# Mutating a nanobody against an RNA polymerase alpha subunit C-terminal domain

The target, a bacterial RNA polymerase alpha subunit C-terminal domain-containing protein: MQASKPESEFLSLLAAPARRALEHNGITTLQRLSTYSEKDILQFHGMGPKSLPILRKALQENGLSFKS

The starting nanobody: QVQLVETGGGLVQAGGSLRLSCAASGRSLRNLVIAWFRQAPGTEREFVALILLRGTAIYADSVKGRFVISRDNDKNMAYLQMNSLKSEDTAIYYCGAVKMIPEDDIGKTDAYDYWGQGTQVTVSS

The two are predicted to dock like this:
């Protein structure tokens, strides 16, 4: 379990359903998250739009952005 | 808004090492993603390495394990330590910068807003 890295800390900011949605889809790093569009993320079961500002901020703090 | 200048290029024998520097002025690198690209004659500028704001590095497969990118925000510098150099590493090396970037765009030159003028690296056999 390698969840202590800064790029995976963003998962702890999410409500449990959203966190599980990302984990089930193998999205446990900001780099992986950055390969998806916001539209793609919202299609995951358990993902609500309230998670997007949280994810966007986490990406931006590292210099990453969602796929356009 | 930021000016980038590469230094540290030169002639080196295969198996040798060089350290390239990217000096910034006009604005802090602290909030910029920094990348190194290279261009050999007759080719397009290709991605080498990138360092994110918090220090995570991403490398092209061809240089992974041999090159190390780093940054020193206090000195407004980024670096590329190049080890175990091969003749195919011969190129002009450019540093580029951008405020933020999607992962899929890291290899695209048009995703970067600022570029240096380049420094020549020549690896002889």
């Amino acid at each position: 379990m390698q969840a202590s890295k800064p790029e995976s800390e963003f998962l702890s900011l999410l409500a449990a359903p959203a966190r599980r949605a990302l984990e089930h889809n193998g999205i446990t790093t900001l780099q992986r998250l950055s390969t998806y569009s916001e539209k793609d993320i919202l299609q995951f079961h358990g993902m609500g739009p309230k998670s997007l500002p949280i994810l966007r901020k986490a990406l931006q703090e590292n210099g990453l952005s969602f796929k356009s | 808004q930021v000016q980038l200048v590469e230094t540290g290029g030169g002639l080196v024998q295969a198996g040798g090492s060089l350290r390239l520097s990217c000096a910034a002025s006009g604005r802090s690198l602290r909030n910029l993603v920094i990348a190194w690209f290279r261009q050999a004659p007759g080719t397009e500028r290709e991605f080498v390495a990138l360092i994110l704001l918090r220090g995570t590095a991403i490398y092209a497969d061809s240089v992974k394990g041999r090159f190390v990118i780093s940054r020193d925000n206090d000195k407004n510098m980024a670096y590329l330590q190049m080890n175990s150099l091969k003749s195919e590493d011969t190129a002009i090396y450019y540093c580029g910068a951008v405020k933020m970037i999607p992962e899929d765009d890291i290899g695209k030159t048009d995703a970067y807003d600022y570029w240096g003028q380049g420094t020549q690296v020549t690896v002889s056999s």

The site combines helical target residues (Q31, S34, T35 and Q60 to N62) with the loop from G63 to S68. The nanobody's CDR1 rests on target G63, its CDR2 gathers around N62, and its CDR3 follows the loop and reaches S34 and T35. Numbering is sequential along each chain, rather than by an antibody scheme.

All structures and effects on binding described here come from computational prediction, and none is measured. Every mutation is in the nanobody, and each mutant is made from and compared with the running best, initially the starting design.

## L53Y + R54Q + I101L

L53Y + R54Q + I101L greatly reduces predicted binding. In the starting design, CDR2 residues L53 and R54 lie against target N62, while I101 in CDR3 forms backbone hydrogen bonds with target G63 and S65. The mutant cannot be placed reliably on the target, and the loss cannot be assigned to any one mutation.

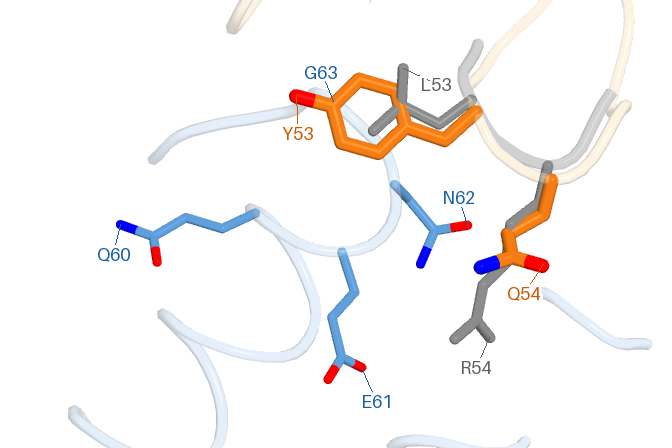
L53Y and R54Q near target Q60 to G63, with old side chains in gray, new ones in orange and target residues in blue. Dashes in these pictures mark polar contacts in a single prediction; only those that persist from model to model count as bonds in the text.

## R54I

R54I weakens predicted affinity. It replaces the long, flexible arginine beside target N62 with a residue that branches close to the backbone, and the binding geometry becomes uncertain. Either the change in shape or the lost charge could matter. The starting design is retained.

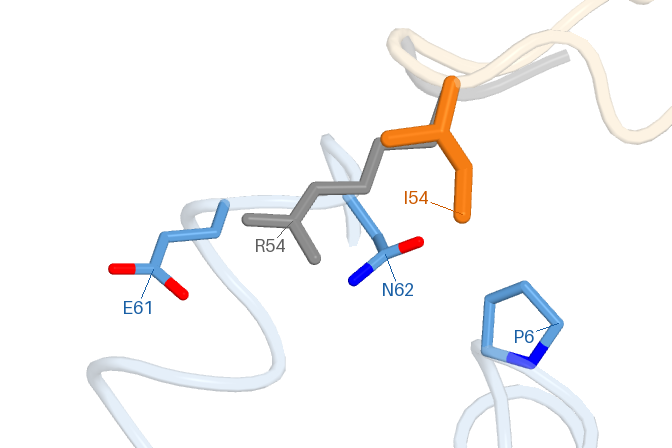
R54I with target P6, E61 and N62.

## R54L + E103I + D104T

Bearing R54L + E103I + D104T, the nanobody is predicted to bind far more strongly, and this mutant becomes the running best. L54 stays against target N62 and gains a hydrogen bond to it involving the backbone. In CDR3, I103 keeps the glutamate's backbone hydrogen bond to target S34 and its contact with S34 and T35, and also reaches Q31. T104 gives up the aspartate's salt bridge with target K67 and settles against T35.

Removing acidic groups from beside an uncharged helical surface may lower the cost of shedding water, although the mutations share the credit.

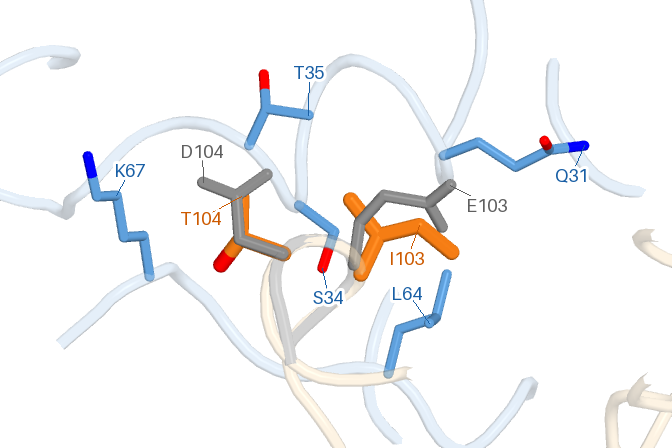
E103I and D104T with target Q31, S34, T35, L64 and K67.

## I101L

With I101L, the modelled interface is likely better than that of the running best, and the mutation is carried forward. Both residues make the same backbone hydrogen bonds with target G63 and S65, so the contacts do not explain the gain. Leucine branches farther from the main chain and may let this stretch of CDR3 fit more comfortably.

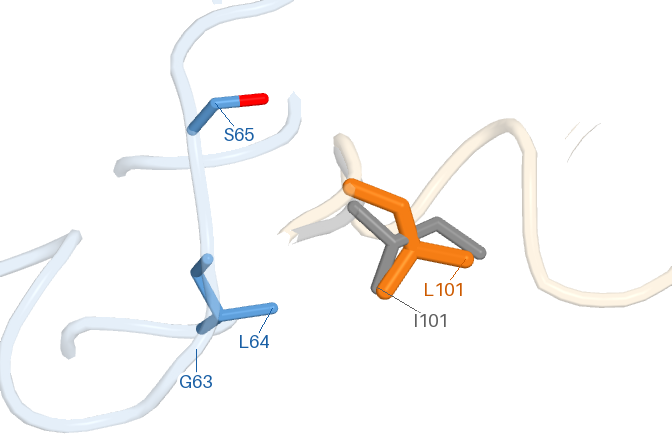
I101L beside target G63, L64 and S65.

## L54R

In the L54R mutant, the predicted interaction is about as strong as before. Arginine reproduces leucine's hydrogen bond and packing with target N62, although neighboring L53 loses touch with target E61. Charge thus seems to matter little at position 54 in this setting. Since both residues are tolerated, the earlier setback with isoleucine may reflect its shape. The running best keeps L54.

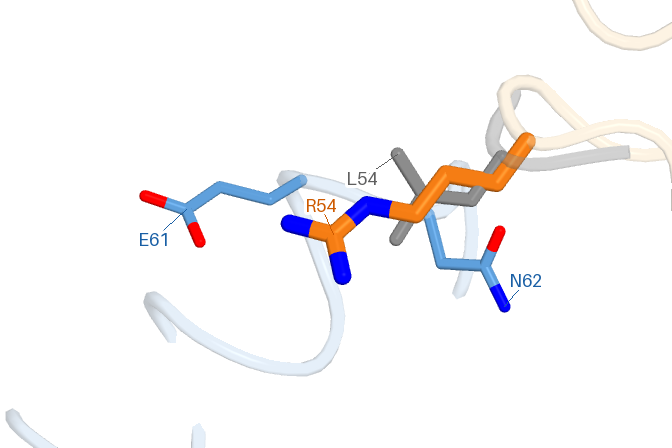
L54R beside target E61 and N62.

## L101G

The L101G mutant is expected to bind less strongly than the running best. Glycine preserves the backbone hydrogen bonds to target G63 and S65, but M100 loses contact with target S65, and I103 with target Q31. The leucine side chain may therefore brace CDR3 and position its neighbors, which flexible glycine would do poorly. L101 stays.

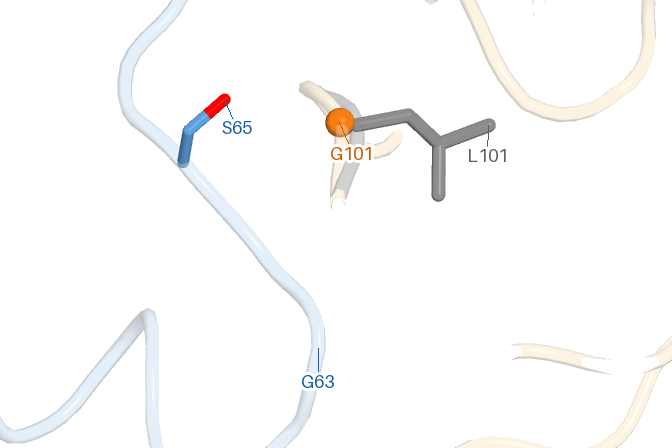
L101G with target G63 and S65.

## L53Q + L101H

The effect of L53Q + L101H is a large drop in predicted binding. L53 lies across target E61, N62 and G63 and bonds to the N62 backbone, while L101 pairs with the adjoining loop. With polar residues at both positions, no dependable complex emerges. Either mutation could be responsible, and neither is kept.

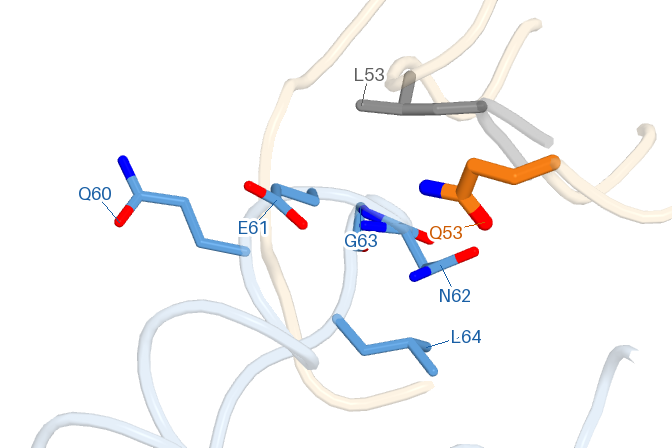
L53Q with target Q60 to L64.

## L101Q

L101Q sharply weakens predicted affinity and is discarded. The backbone hydrogen bonds to target G63 and S65 persist, so they cannot account for the difference. Glutamine is close to leucine in size but ends in a polar amide, which suggests that the position needs nonpolar character as well as bulk.

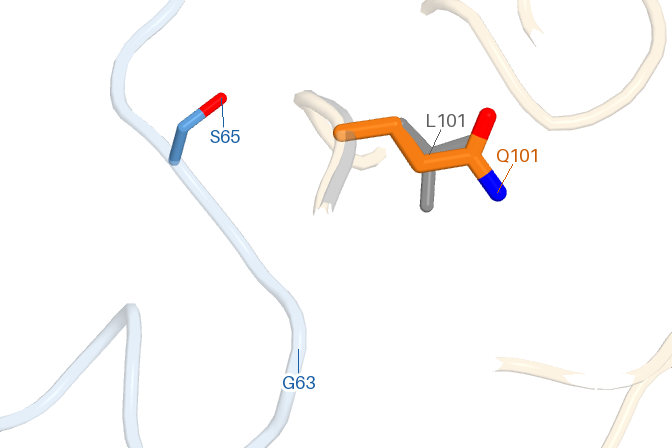
L101Q with target G63 and S65.

## I103R

Carrying I103R, the nanobody is predicted to bind far less strongly. In the running best, I103 nestles among target Q31, S34, T35 and L64, with a backbone hydrogen bond to S34. The arginine mutant has no well-defined placement, plausibly because a long, charged side chain is hard to accommodate among these uncharged residues. I103 is retained.

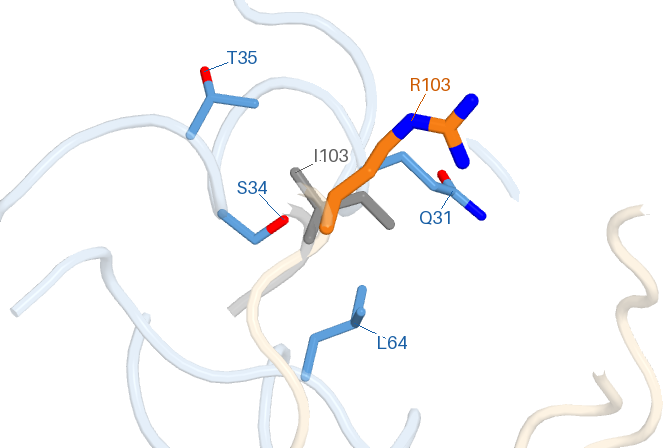
I103R among target Q31, S34, T35 and L64.

## L53R + T56K + K99I

For L53R + T56K + K99I, the computed interface is likely far worse than that of the running best. R53 keeps the backbone pairing with target N62 and adds a hydrogen bond to the backbone of Q60, but no longer lies against E61. In CDR2, T56 only grazes target Q31, whereas K56 forms a salt bridge with target E7. CDR3 position 99 remains in marginal contact with target G63.

Meanwhile, L54 loses its hydrogen bond to N62. The new polar contacts may come at the cost of how CDR2 sits, but no mutation is isolated, and all are dropped.

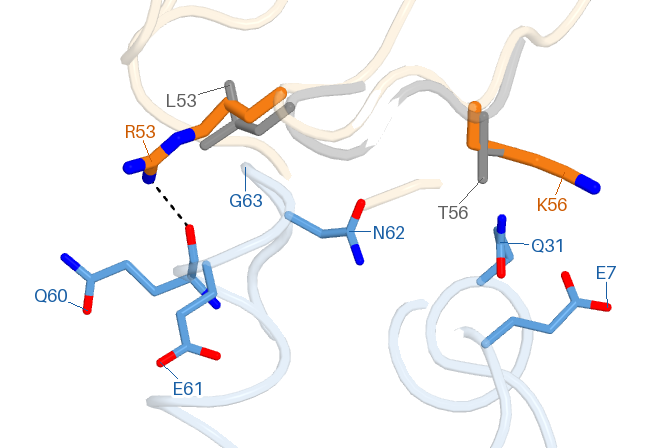
L53R and T56K with target E7, Q31 and Q60 to G63.

## T104Q

In the T104Q mutant, the modelled interaction is weakened. Threonine rests against target T35, whereas the longer glutamine leaves it and lies along target K67. The exchange suggests that contact with K67 does not make up for leaving T35. The running best is unchanged.

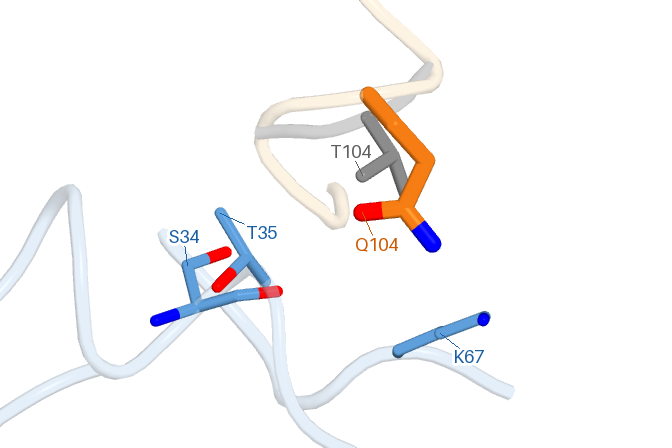
T104Q with target S34, T35 and K67.

## L54R + T104L

The L54R + T104L mutant is expected to bind more strongly than the running best, and replaces it. L104 touches both target T35 and K67, where threonine and glutamine each reach only one. Its nonpolar surface should suit the threonine methyl group and the hydrocarbon stem of the lysine. R54 maintains the contacts with target N62 and adds a salt bridge with target E9.

Because L54R alone makes little difference, T104L is the likelier source of the gain. The E9 salt bridge appears only in the double mutant, however, so the mutations may act together.

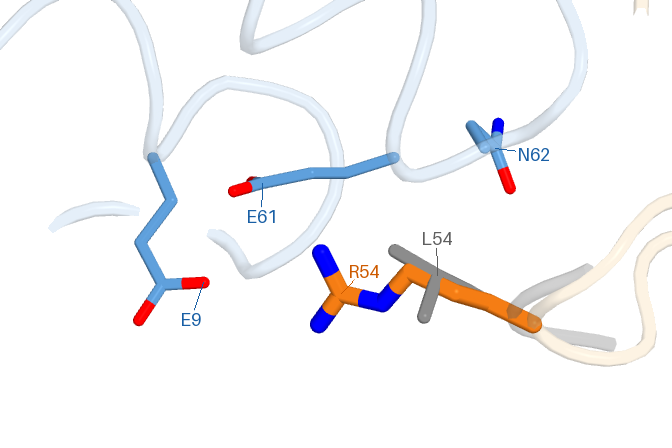
L54R with target E9, E61 and N62.

## D105G

D105G lowers predicted binding by a wide margin and is not kept. D105, in CDR3, only brushes target S68, yet without it the nanobody has no reliable position on the target. So slight a contact does not explain the loss. Glycine may instead loosen the loop that presents residues 100 to 104.

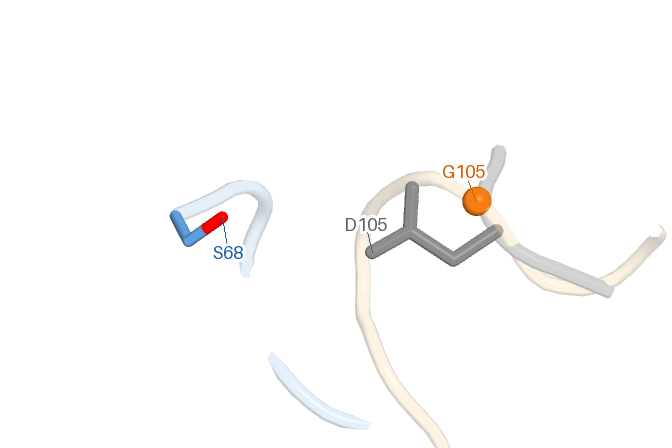
D105G near target S68, with the mutant laid onto the earlier design's pose.

## L52R

L52R strongly weakens predicted affinity. L52, in CDR2, sits against target N62 and L64, and the arginine mutant yields no trustworthy binding geometry. Leucine against leucine is a natural hydrophobic pairing, which a longer, charged residue would probably disrupt. L52 remains.

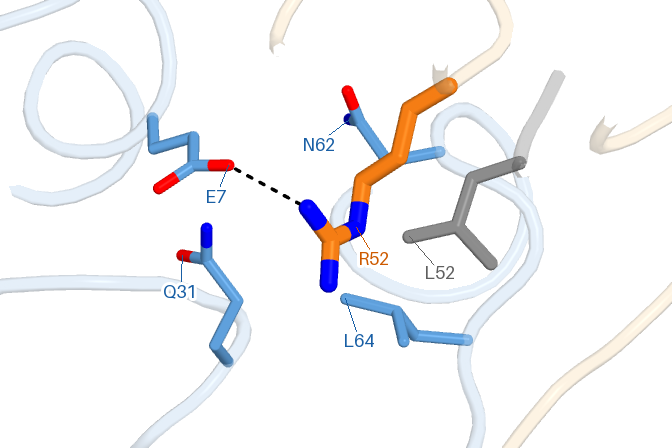
L52R with target E7, Q31, N62 and L64.

## V33S + R54S + L101P

With V33S + R54S + L101P, the nanobody is predicted to bind far less strongly, and its placement is unresolved. V33S makes the CDR1 residue resting on target G63 polar, and R54S removes the charge that pairs with target E9. Proline at 101 lacks the amide hydrogen used in backbone pairing with the target loop. Each is a plausible liability, but their effects cannot be separated, and none is carried forward.

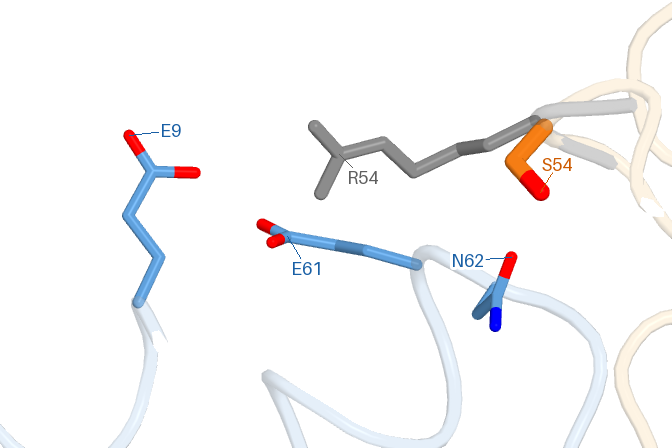
R54S near target E9, E61 and N62, with the mutant laid onto the earlier design's pose.

## L53Y + R54N

The modelled interface of L53Y + R54N is likely worse than that of the running best. Y53 covers target E61, N62 and G63 but lacks leucine's backbone hydrogen bond with N62. N54 hydrogen-bonds to N62 but loses arginine's packing there and the salt bridge with target E9. L52 also parts from target N62, and M100 from target L64. Together the mutations seem to shift the nanobody's seating, and both are set aside.

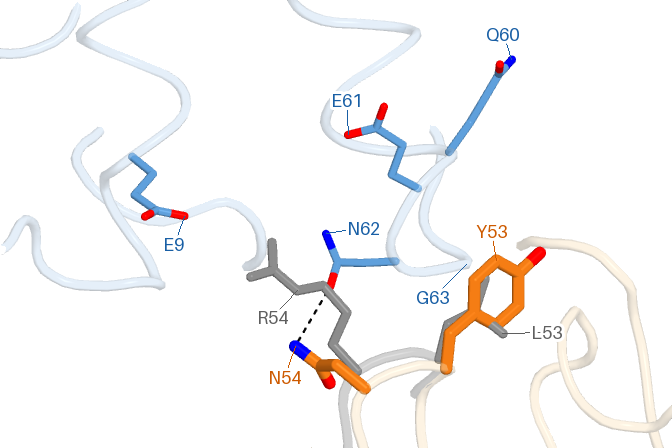
L53Y and R54N with target E9 and Q60 to G63.

## L101I + P102F

In the L101I + P102F mutant, the predicted interaction is greatly weakened, and no credible pose remains. P102 lies against target F66 and K67, and its ring restrains the CDR3 backbone next to the hydrogen bonds made by L101. Phenylalanine adds bulk and lifts that restraint. Isoleucine is already known to be less favorable at 101 but compatible with a modelled complex, so P102F probably contributes. The running best stands.

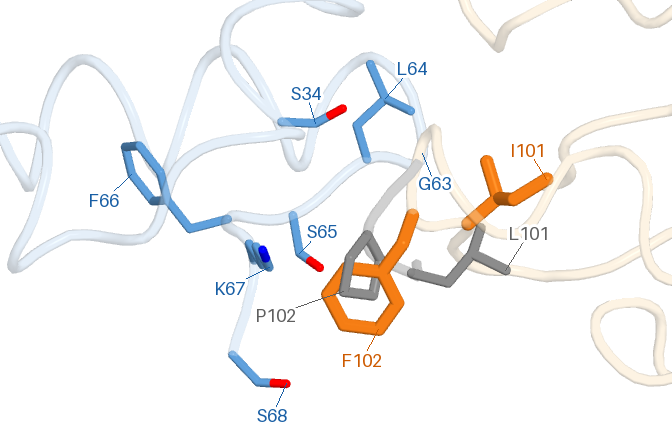
L101I and P102F with target S34 and G63 to S68.

## The resulting design

The best design overall is the L54R + T104L mutant: QVQLVETGGGLVQAGGSLRLSCAASGRSLRNLVIAWFRQAPGTEREFVALILLRGTAIYADSVKGRFVISRDNDKNMAYLQMNSLKSEDTAIYYCGAVKMLPILDIGKTDAYDYWGQGTQVTVSS

It differs from the start by I101L + E103I + D104L, all in CDR3, since position 54 has returned to arginine. It is predicted to bind far better than the starting design, with a confidently modelled interface.

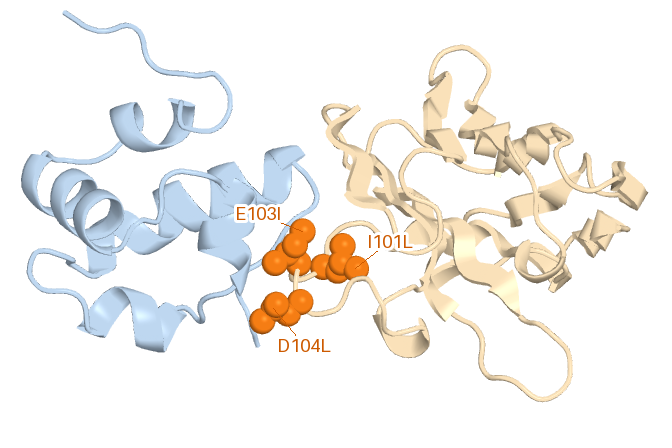
The whole final complex, with the target in pale blue, the nanobody in pale orange and side chains that differ from the start as orange spheres.

## What the target asks of a binder

The predictions favor backbone pairing with target N62, G63 and S65, supplied by nanobody positions 53 and 101 and surrounded by nonpolar side chains. Leucine is the best residue tried at 101, ahead of isoleucine, glycine and especially glutamine. Isoleucine at 103 suits target Q31, S34, T35 and L64, while leucine at 104 spans T35 and K67. In CDR2, the predictions favor leucine at 52 and arginine or leucine at 54, where arginine can also reach target E9.

V33, L53, M100 and P102 complete the modelled interface. They are reasonable to keep, although none is mutated on its own and M100 is never varied.

The predictions disfavor arginine at 52 or 103, isoleucine at 54, glutamine at 104, and glycine at 105 despite that position's slight contact. Salt bridges are a poor guide by themselves, since a favored mutant loses one and a disfavored mutant gains one. The better-supported approach is to preserve the backbone pairing and fit aliphatic side chains closely around it.